Engineer: A tryptophan on a strand of the target lies among the residues this nanobody covers. The target is a cystatin domain-containing protein from Rhabditophanes sp. KR3021.

Target sequence: MKLTILVIATIVSLASMSGGWKTQSVTDPDVIKLAHKATNTFNQQSNAAVYHGLIDVVSAKSQVVAGSLYEIQLKVGETDVKKNEVAHENVKHETLKATPNGKQQLVTVKIWSKPWEDFEEITIEGVKSV

Starting nanobody: EVQLQASGGGLVQPGGSLRLSCAASGISVSDVVSSWYRQAPGKQREVVATIGLSGRLKYQDSVEGRFTISRDMAKNTVYLQMNSLKPEDTAVYFCNAVNFLGDFEEYWGQGTQVTVSS

A model of the two together, with the target as the first chain:
């Protein structure tokens, strides 16, 4: 084999690796919007007695697919807002504030967005205590 | 190997009903986001109905209230119940599944023809 062929194969391998997941800024406006939607989904699926508020976006990455695929790690914390006193539909989710003494959790979410179909699928992949 | 087998198409009069089936093998319907698409002659393929992992449903406006997407975990099958059929529903229908939690692979079934004619 000529040395030139090996160099071409190596370049192809590196290009394939760079075509996967791409780190996103945790302050990107689209990431922040998705983080709030994901926190809303977490609250809908959680058995906790109170709603949790978004404390921070810990990490975010995305991948180009048919649309965009995101993986986001959130920090959320308990609020004073009780689920038995305020229905989910009446909560202004972006205004939920975690209390200083509330329990905090790390939530990993996966989001598939196809804006041209007005479609989003959000799944909670994992929850860990902080 | 993942395979989707679409069936249940046919010829039906306006106002009639059909139930399409998409039997999956090699993957569980609980692990995928499932959709039905349709394509009429000379038109682009369009999404008709989608069922998410949590069971959340989304429909194209023109079929909402008439069509119902569902899945049966025991039979590993996704259905499209089509009621009050109209001539404009005539198309080839395709089932689609995306392995959202895994490698994001997309799978398509073969088309099944639905014809609504007087």
């Amino acid at each position: 084999m000529k040395l030139t062929i090996l160099v071409i194969a190596t370049i192809v391998s590196l290009a394939s690796m760079s075509g996967g997941w791409k780190t996103q800024s945790v302050t990107d406006p689209d990431v922040i919007k998705l983080a709030h939607k994901a926190t809303n989904t977490f609250n809908q699926q959680s058995n906790a007695a109170v709603y949790h508020g978004l404390i921070d976006v810990v990490s975010a990455k995305s991948q180009v697919v048919a649309g965009s695929l995101y993986e986001i790690q959130l920090k959320v914390g308990e609020t004073d807002v009780k689920k038995n006193e305020v229905a989910h539909e009446n909560v202004k989710h972006e205004t939920l504030k975690a209390t200083p003494n509330g329990k905090q959790q790390l939530v990993t979410v996966k989001i598939w967005s196809k804006p041209w179909e007005d479609f989003e699928e959000i799944t909670i992949e994992g929850v860990k205590s902080v | 190997e993942v395979q989707l087998q679409a069936s249940g198409g046919g010829l039906v009069q306006p106002g009639g009903s059909l139930r399409l089936s998409c039997a999956a093998s090699g993957i569980s319907v609980s692990d995928v986001v499932s959709s039905w698409y349709r394509q009429a002659p000379g038109k682009q393929r369009e999404v008709v109905a989608t069922i998410g992992l949590s069971g959340r449903l989304k429909y194209q406006d023109s079929v909402e209230g008439r069509f119902t997407i569902s899945r049966d975990m025991a039979k590993n099958t996704v259905y499209l119940q089509m009621n009050s059929l109209k001539p404009e529903d005539t198309a080839v229908y395709f089932c689609n599944a995306v392995n959202f939690l895994g490698d994001f692979e997309e799978y398509w079934g073969q088309g099944t023809q639905v014809t609504v004619s007087s």

Analyst: That is the target's Trp112, contacted by the binder's Val33 in CDR1 and Val98, Phe100 and Phe104 in CDR3. All structures and binding changes here come from computation, not measurement.

Engineer: The binder's Val98 rests against that tryptophan. Is Val98Leu a help, a hindrance, or neither?

Analyst: A predicted hindrance, so valine stays. The variant has no reliable placement on the target; perhaps the longer leucine crowds the ring.

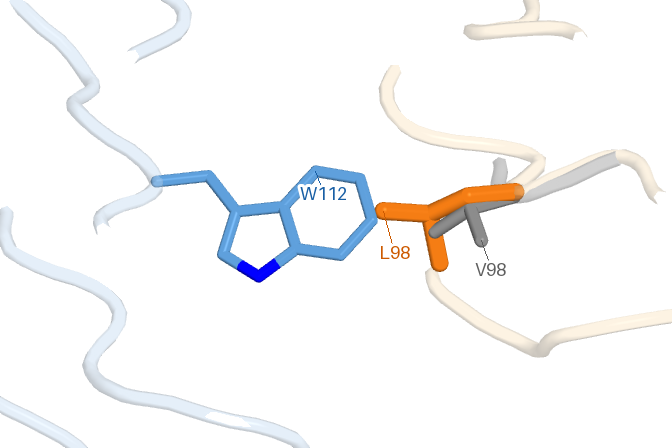
Val98Leu beside target Trp112, with the old side chain gray, the new one orange and the target blue. Throughout, dashed lines are the polar contacts of just the one model drawn; the text counts only contacts that most of the models share.

Engineer: Lys58 in CDR2 lies against target Asp118. Tighter or looser binding after Lys58His?

Analyst: Looser, the model says, with no dependable pose. Histidine is shorter and mostly uncharged, which may suit this acidic stretch less well.

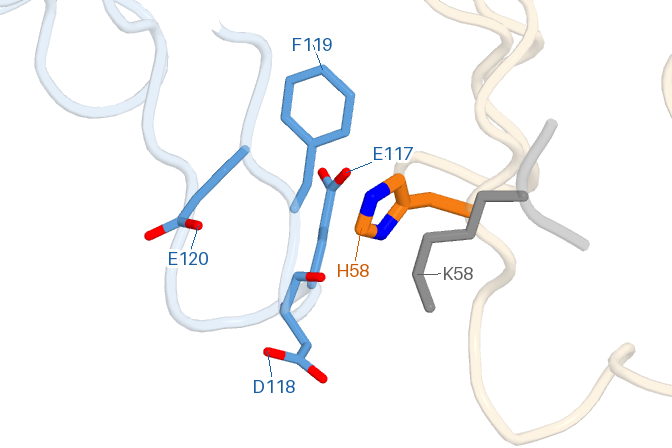
Lys58His with target Glu117, Asp118, Phe119 and Glu120.

Engineer: Val32 in CDR1 has no lasting target contact. Does Val32Thr leave affinity intact?

Analyst: No, predicted affinity increases, making this the best design so far. Thr32 has no steady partner either, but the binder shifts. Its Tyr37 meets target Ala66, and its Thr50 hydrogen-bonds to target Lys114. Its Leu53 trades a backbone hydrogen bond to target Glu121 for packing, while some packing elsewhere is lost. The benefit seems indirect.

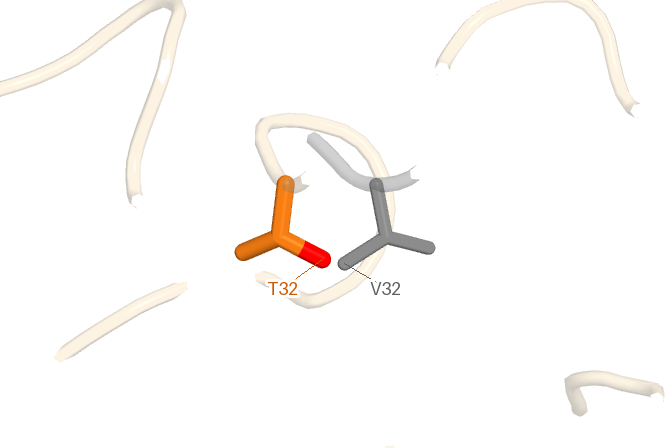
Val32Thr, with no target residue near enough to draw.

Engineer: Now binder Ser35 hydrogen-bonds to target Lys114, Gly52 grazes target Glu121, and Phe104 sits against target Trp21, Leu69, Tyr70 and Lys110. Is Ser35Ala/Gly52Glu/Phe104Ile bad news?

Analyst: Yes, very bad news for predicted binding, and no clear pose emerges. Losing a hydroxyl, placing an acid near another acid, or removing the ring could each contribute.

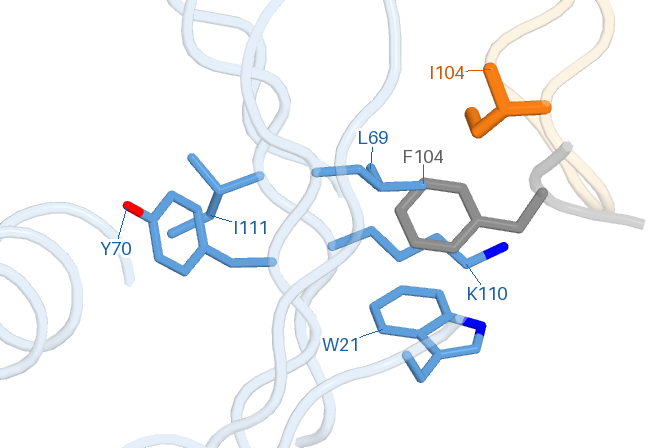
Phe104Ile with target Trp21, Leu69, Tyr70 and Lys110.

Engineer: Does Phe104Tyr alone, in that same patch, weaken or strengthen the association?

Analyst: It greatly weakens the modelled association, leaving the placement uncertain. The added hydroxyl may be hard to accommodate where the ring sits in this particular pose.

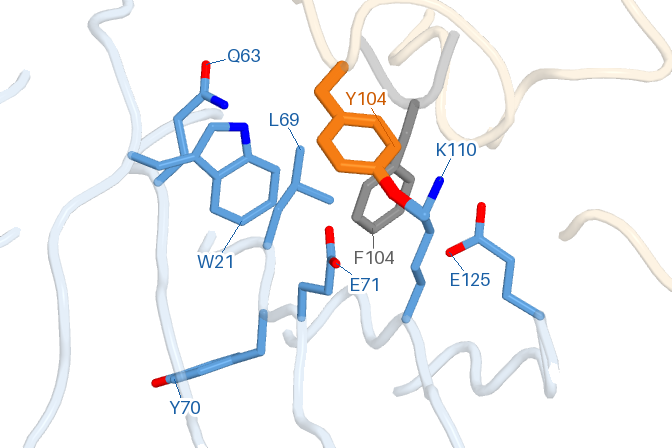
Phe104Tyr with target residues including Trp21, Leu69, Tyr70 and Lys110.

Engineer: Glu105 in CDR3 only brushes target Trp21 and Gln63. How does Glu105Ser affect the bound state?

Analyst: The computed bound state is strongly destabilised, with no trustworthy geometry. Such faint contacts don't explain so large a loss.

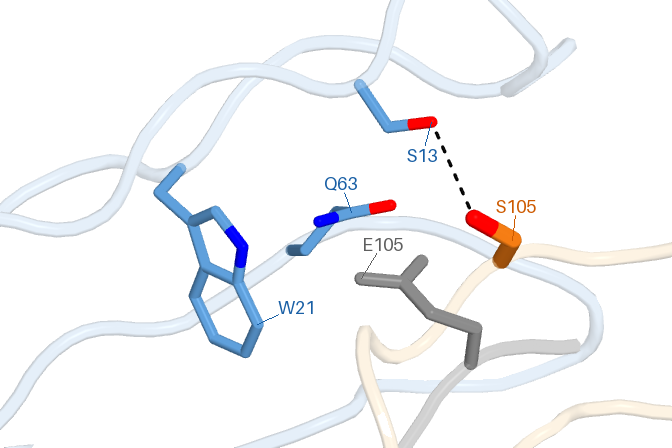
Glu105Ser with target Ser13, Trp21 and Gln63.

Engineer: In CDR2, Leu53 leans on target Glu121 and Arg56 hydrogen-bonds to the backbone of target Glu120. In CDR3, Asn96 skims target Trp112. Your verdict on Leu53Asn/Arg56Val/Asn96Phe?

Analyst: A major hindrance in the prediction, which settles on no pose. Valine cannot replace arginine's side-chain hydrogen bonding, though the other substitutions may matter as much.

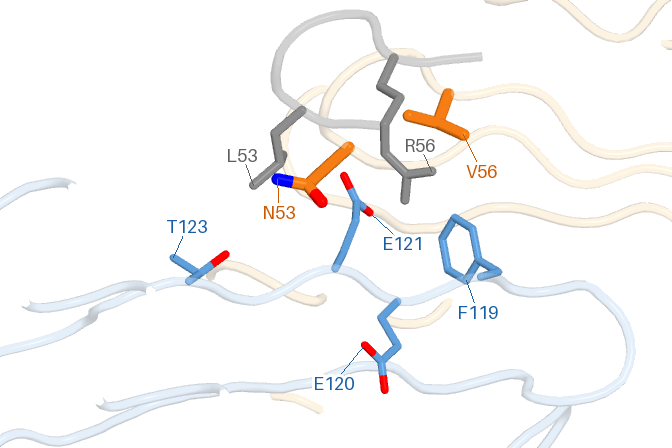
Arg56Val and Leu53Asn with target Phe119, Glu120, Glu121 and Thr123.

Engineer: Binder Val98 now touches target Leu69 and Trp112, while Phe104 and Glu105 still lie by target Trp21. Tighter or looser after Val98Leu/Phe104Glu/Glu105Asn?

Analyst: Far looser, as modelled, and the new contacts are unclear. Val98Leu already hurts alone in the starting design, and a charge in the ring's largely nonpolar patch is probably costly.

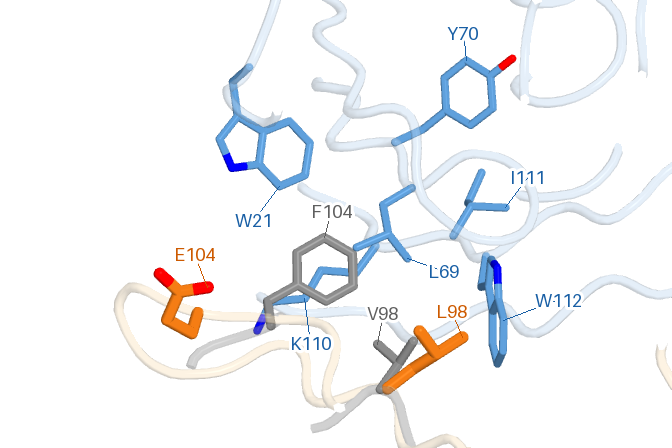
Phe104Glu and Val98Leu with target residues including Trp21, Leu69 and Trp112.

Engineer: Binder Phe100 makes a backbone hydrogen bond to target Lys110 and contacts it along with Ile111, Trp112, Glu121 and Thr123. Binder Gly102 grazes that lysine, and Glu106 touches target Val65 and hydrogen-bonds to target Ala66's backbone. Does Phe100Pro/Gly102Glu/Glu106Pro leave affinity intact?

Analyst: No, predicted affinity drops steeply, without a credible pose. Proline lacks a backbone NH and restricts the chain, so two of them may distort CDR3.

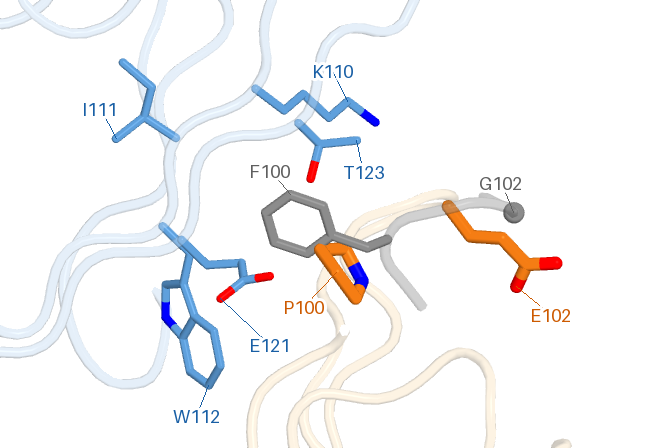
Phe100Pro and Gly102Glu with target residues including Lys110, Ile111 and Trp112.

Engineer: Binder Val33 contacts target Trp112, Phe119 and Glu121. Is Val33Phe/Phe100Asn/Phe104Met, which also replaces both rings beside target Lys110, bad news?

Analyst: Yes, expected binding is far worse, and the arrangement is unresolved. Plausibly CDR3 loses nonpolar packing while position 33 becomes crowded.

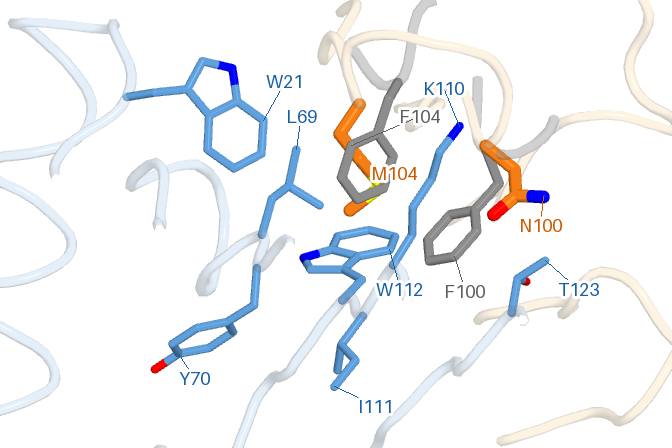
Phe104Met and Phe100Asn with target residues including Trp21, Leu69, Lys110 and Trp112.

Engineer: Binder Phe100 and Glu105 sit as before, and Asp103 has no steady partner. Does Phe100Ile/Asp103Glu/Glu105Ser weaken or strengthen the association?

Analyst: It strengthens the predicted association and becomes the best design so far. Ile100 keeps the backbone bond to target Lys110 and the packing on Trp112; Glu103 and Ser105 make no lasting contact. The binder shifts, its Tyr37 leaving target Ala66 to hydrogen-bond with target Lys114 and Glu117, while its Thr50 and Lys58 lose their bonds to those residues. Since Glu105Ser hurts alone, context appears to matter.

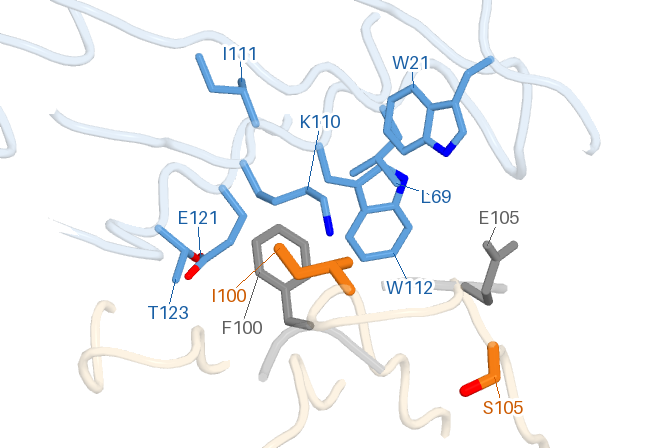
Phe100Ile and Glu105Ser with target residues including Trp21, Lys110 and Trp112.

Engineer: Binder Phe104 now lies on target Val65, Leu69 and Trp112. Gly52 brushes target Glu121, while Leu53 makes a backbone bond to that glutamate and touches target Thr123. What does Gly52Lys/Leu53Phe/Phe104Ser do to the bound state?

Analyst: It is heavily destabilised in the model, with no firm placement. Serine probably cannot cover that hydrophobic patch, and extra bulk may disturb CDR2.

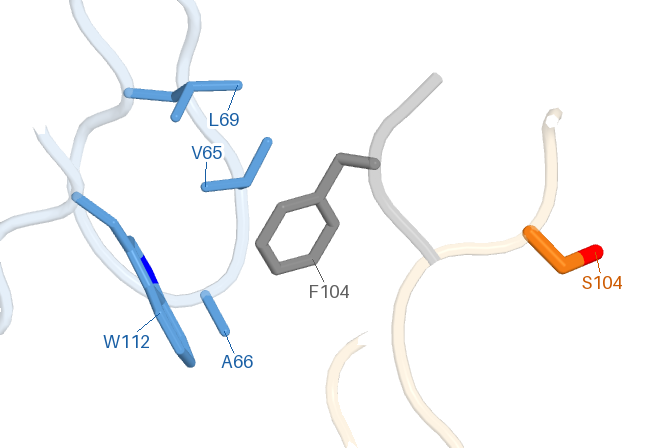
Phe104Ser with target Val65, Ala66, Leu69 and Trp112.

Engineer: Val29 in CDR1 has no regular contact, while binder Val33 and Ile100 both touch target Trp112. Is Val29Leu/Val33Ile/Ile100Phe a help or a hindrance?

Analyst: A hindrance, by prediction. Leu29 stays unengaged, Ile33 keeps valine's partners, and Phe100 adds target Leu69, Lys110, Glu121 and Thr123 to its packing. The contacts don't explain the loss, but touching more is evidently no guarantee.

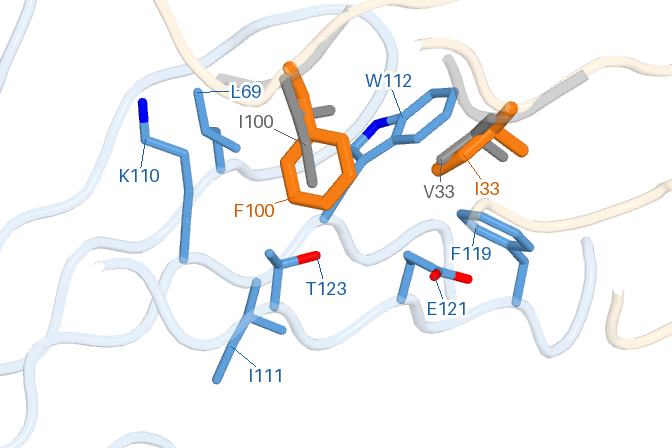
Ile100Phe and Val33Ile with target residues including Lys110, Trp112, Phe119 and Glu121.

Engineer: Asp31 and Thr32 in CDR1 lack steady partners, and Phe104 still covers target Val65, Leu69 and Trp112. Tighter or looser after Asp31Arg/Thr32Val/Phe104Tyr?

Analyst: Tighter, as computed, giving a new best design so far. The pose shifts, Tyr104 keeps the ring's partners, and Arg31 and Val32 remain unengaged. Tyrosine may fit better here than in the earlier setting by target Trp21 and Tyr70, but the gain could also come indirectly from CDR1.

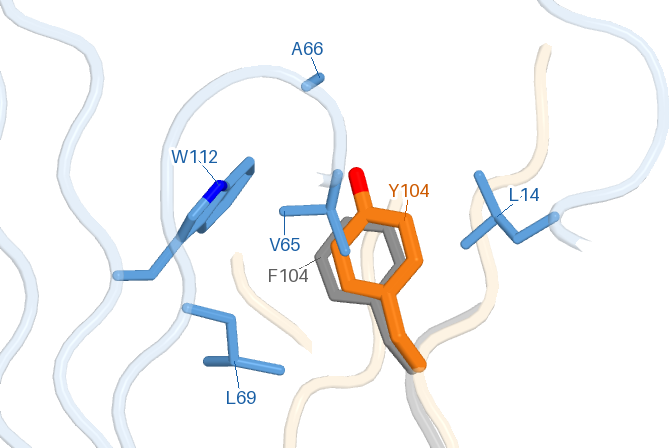
Phe104Tyr with target residues including Val65, Leu69 and Trp112.

Engineer: Binder Tyr104 holds that patch, Arg56 bonds to target Glu120's backbone, and Glu106 skims target Ile11 and Ala66. Does Arg56Trp/Tyr104Ile/Glu106Phe leave affinity intact?

Analyst: No, predicted affinity falls sharply, and no convincing pose remains. Losing arginine's hydrogen bond and the ring at 104 are both plausible causes.

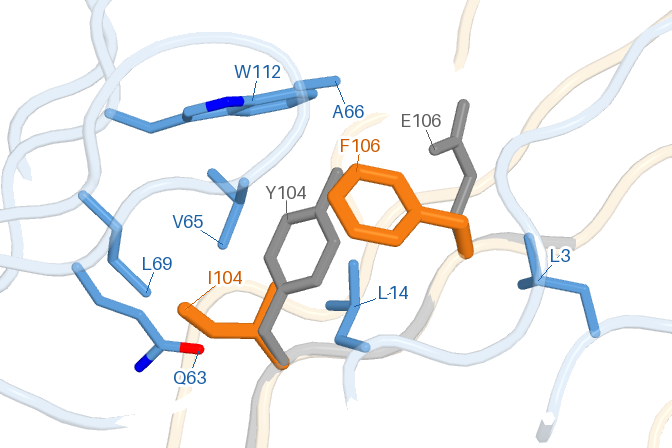
Tyr104Ile and Glu106Phe with target residues including Val65, Ala66, Leu69 and Trp112.

Engineer: Binder Leu53 touches target Thr123, Lys58 forms a salt bridge with target Asp118 and bonds to its backbone, and Ile100 contacts target Leu69 and Trp112. Is Leu53Asp/Lys58Arg/Ile100Phe bad news?

Analyst: Yes, modelled binding is far worse. In a shifted pose, Asp53 keeps the backbone bond to target Glu121 but brings a like charge close to it. Arg58 leaves Asp118 for target Phe119 and the Glu120 backbone, and Phe100 lacks the backbone bond to target Lys110. Repulsion and lost bonds probably combine.

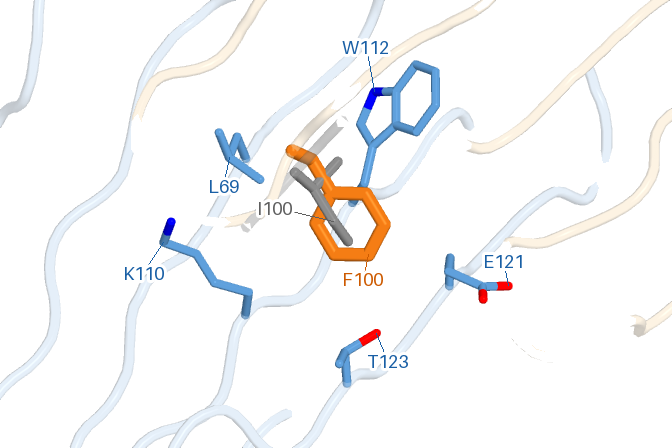
Ile100Phe with target Leu69, Lys110, Trp112, Glu121 and Thr123.

Engineer: Which design is best overall?

Analyst: The one carrying Asp31Arg/Phe100Ile/Asp103Glu/Phe104Tyr/Glu105Ser, with position 32 back to valine. It is predicted to bind far better than the start, with moderate confidence in the interface.

Final sequence: EVQLQASGGGLVQPGGSLRLSCAASGISVSRVVSSWYRQAPGKQREVVATIGLSGRLKYQDSVEGRFTISRDMAKNTVYLQMNSLKPEDTAVYFCNAVNILGEYSEYWGQGTQVTVSS

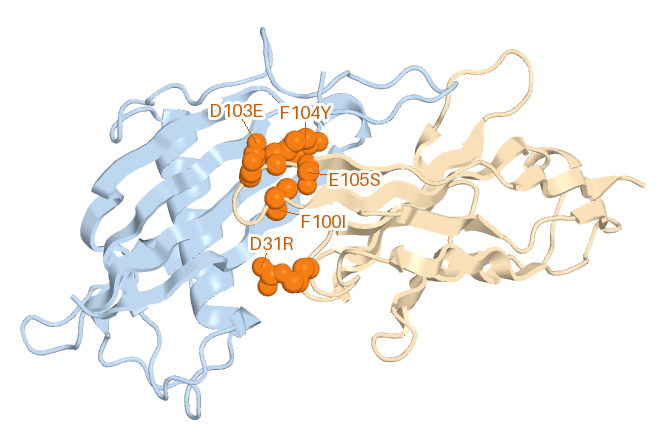
The final complex, with the target pale blue, the binder pale orange and side chains that differ from the start as orange spheres.

Engineer: What does this target want from a binder?

Analyst: The predictions favor compact nonpolar side chains around target Trp112, namely binder Val33, Val98 and Ile100, plus an aromatic ring at 104 that also covers target Val65 and Leu69. Backbone hydrogen bonds join binder positions 100 and 102 to target Lys110, and Leu53 to target Glu121. Polar side chains complete the interface: binder Tyr37 bonds to target Lys114 and Glu117, Arg56 to target Glu120's backbone, and Lys58 to target Asp118.

They disfavor leucine at binder position 98 and histidine at 58. Less certainly, because those substitutions come in groups, they disfavor acids near target Glu121, prolines in CDR3 and nonaromatic residues at 104. Tyr104 and Ser105 each hurt alone yet belong to the best design, so avoid carrying them into another design without their context.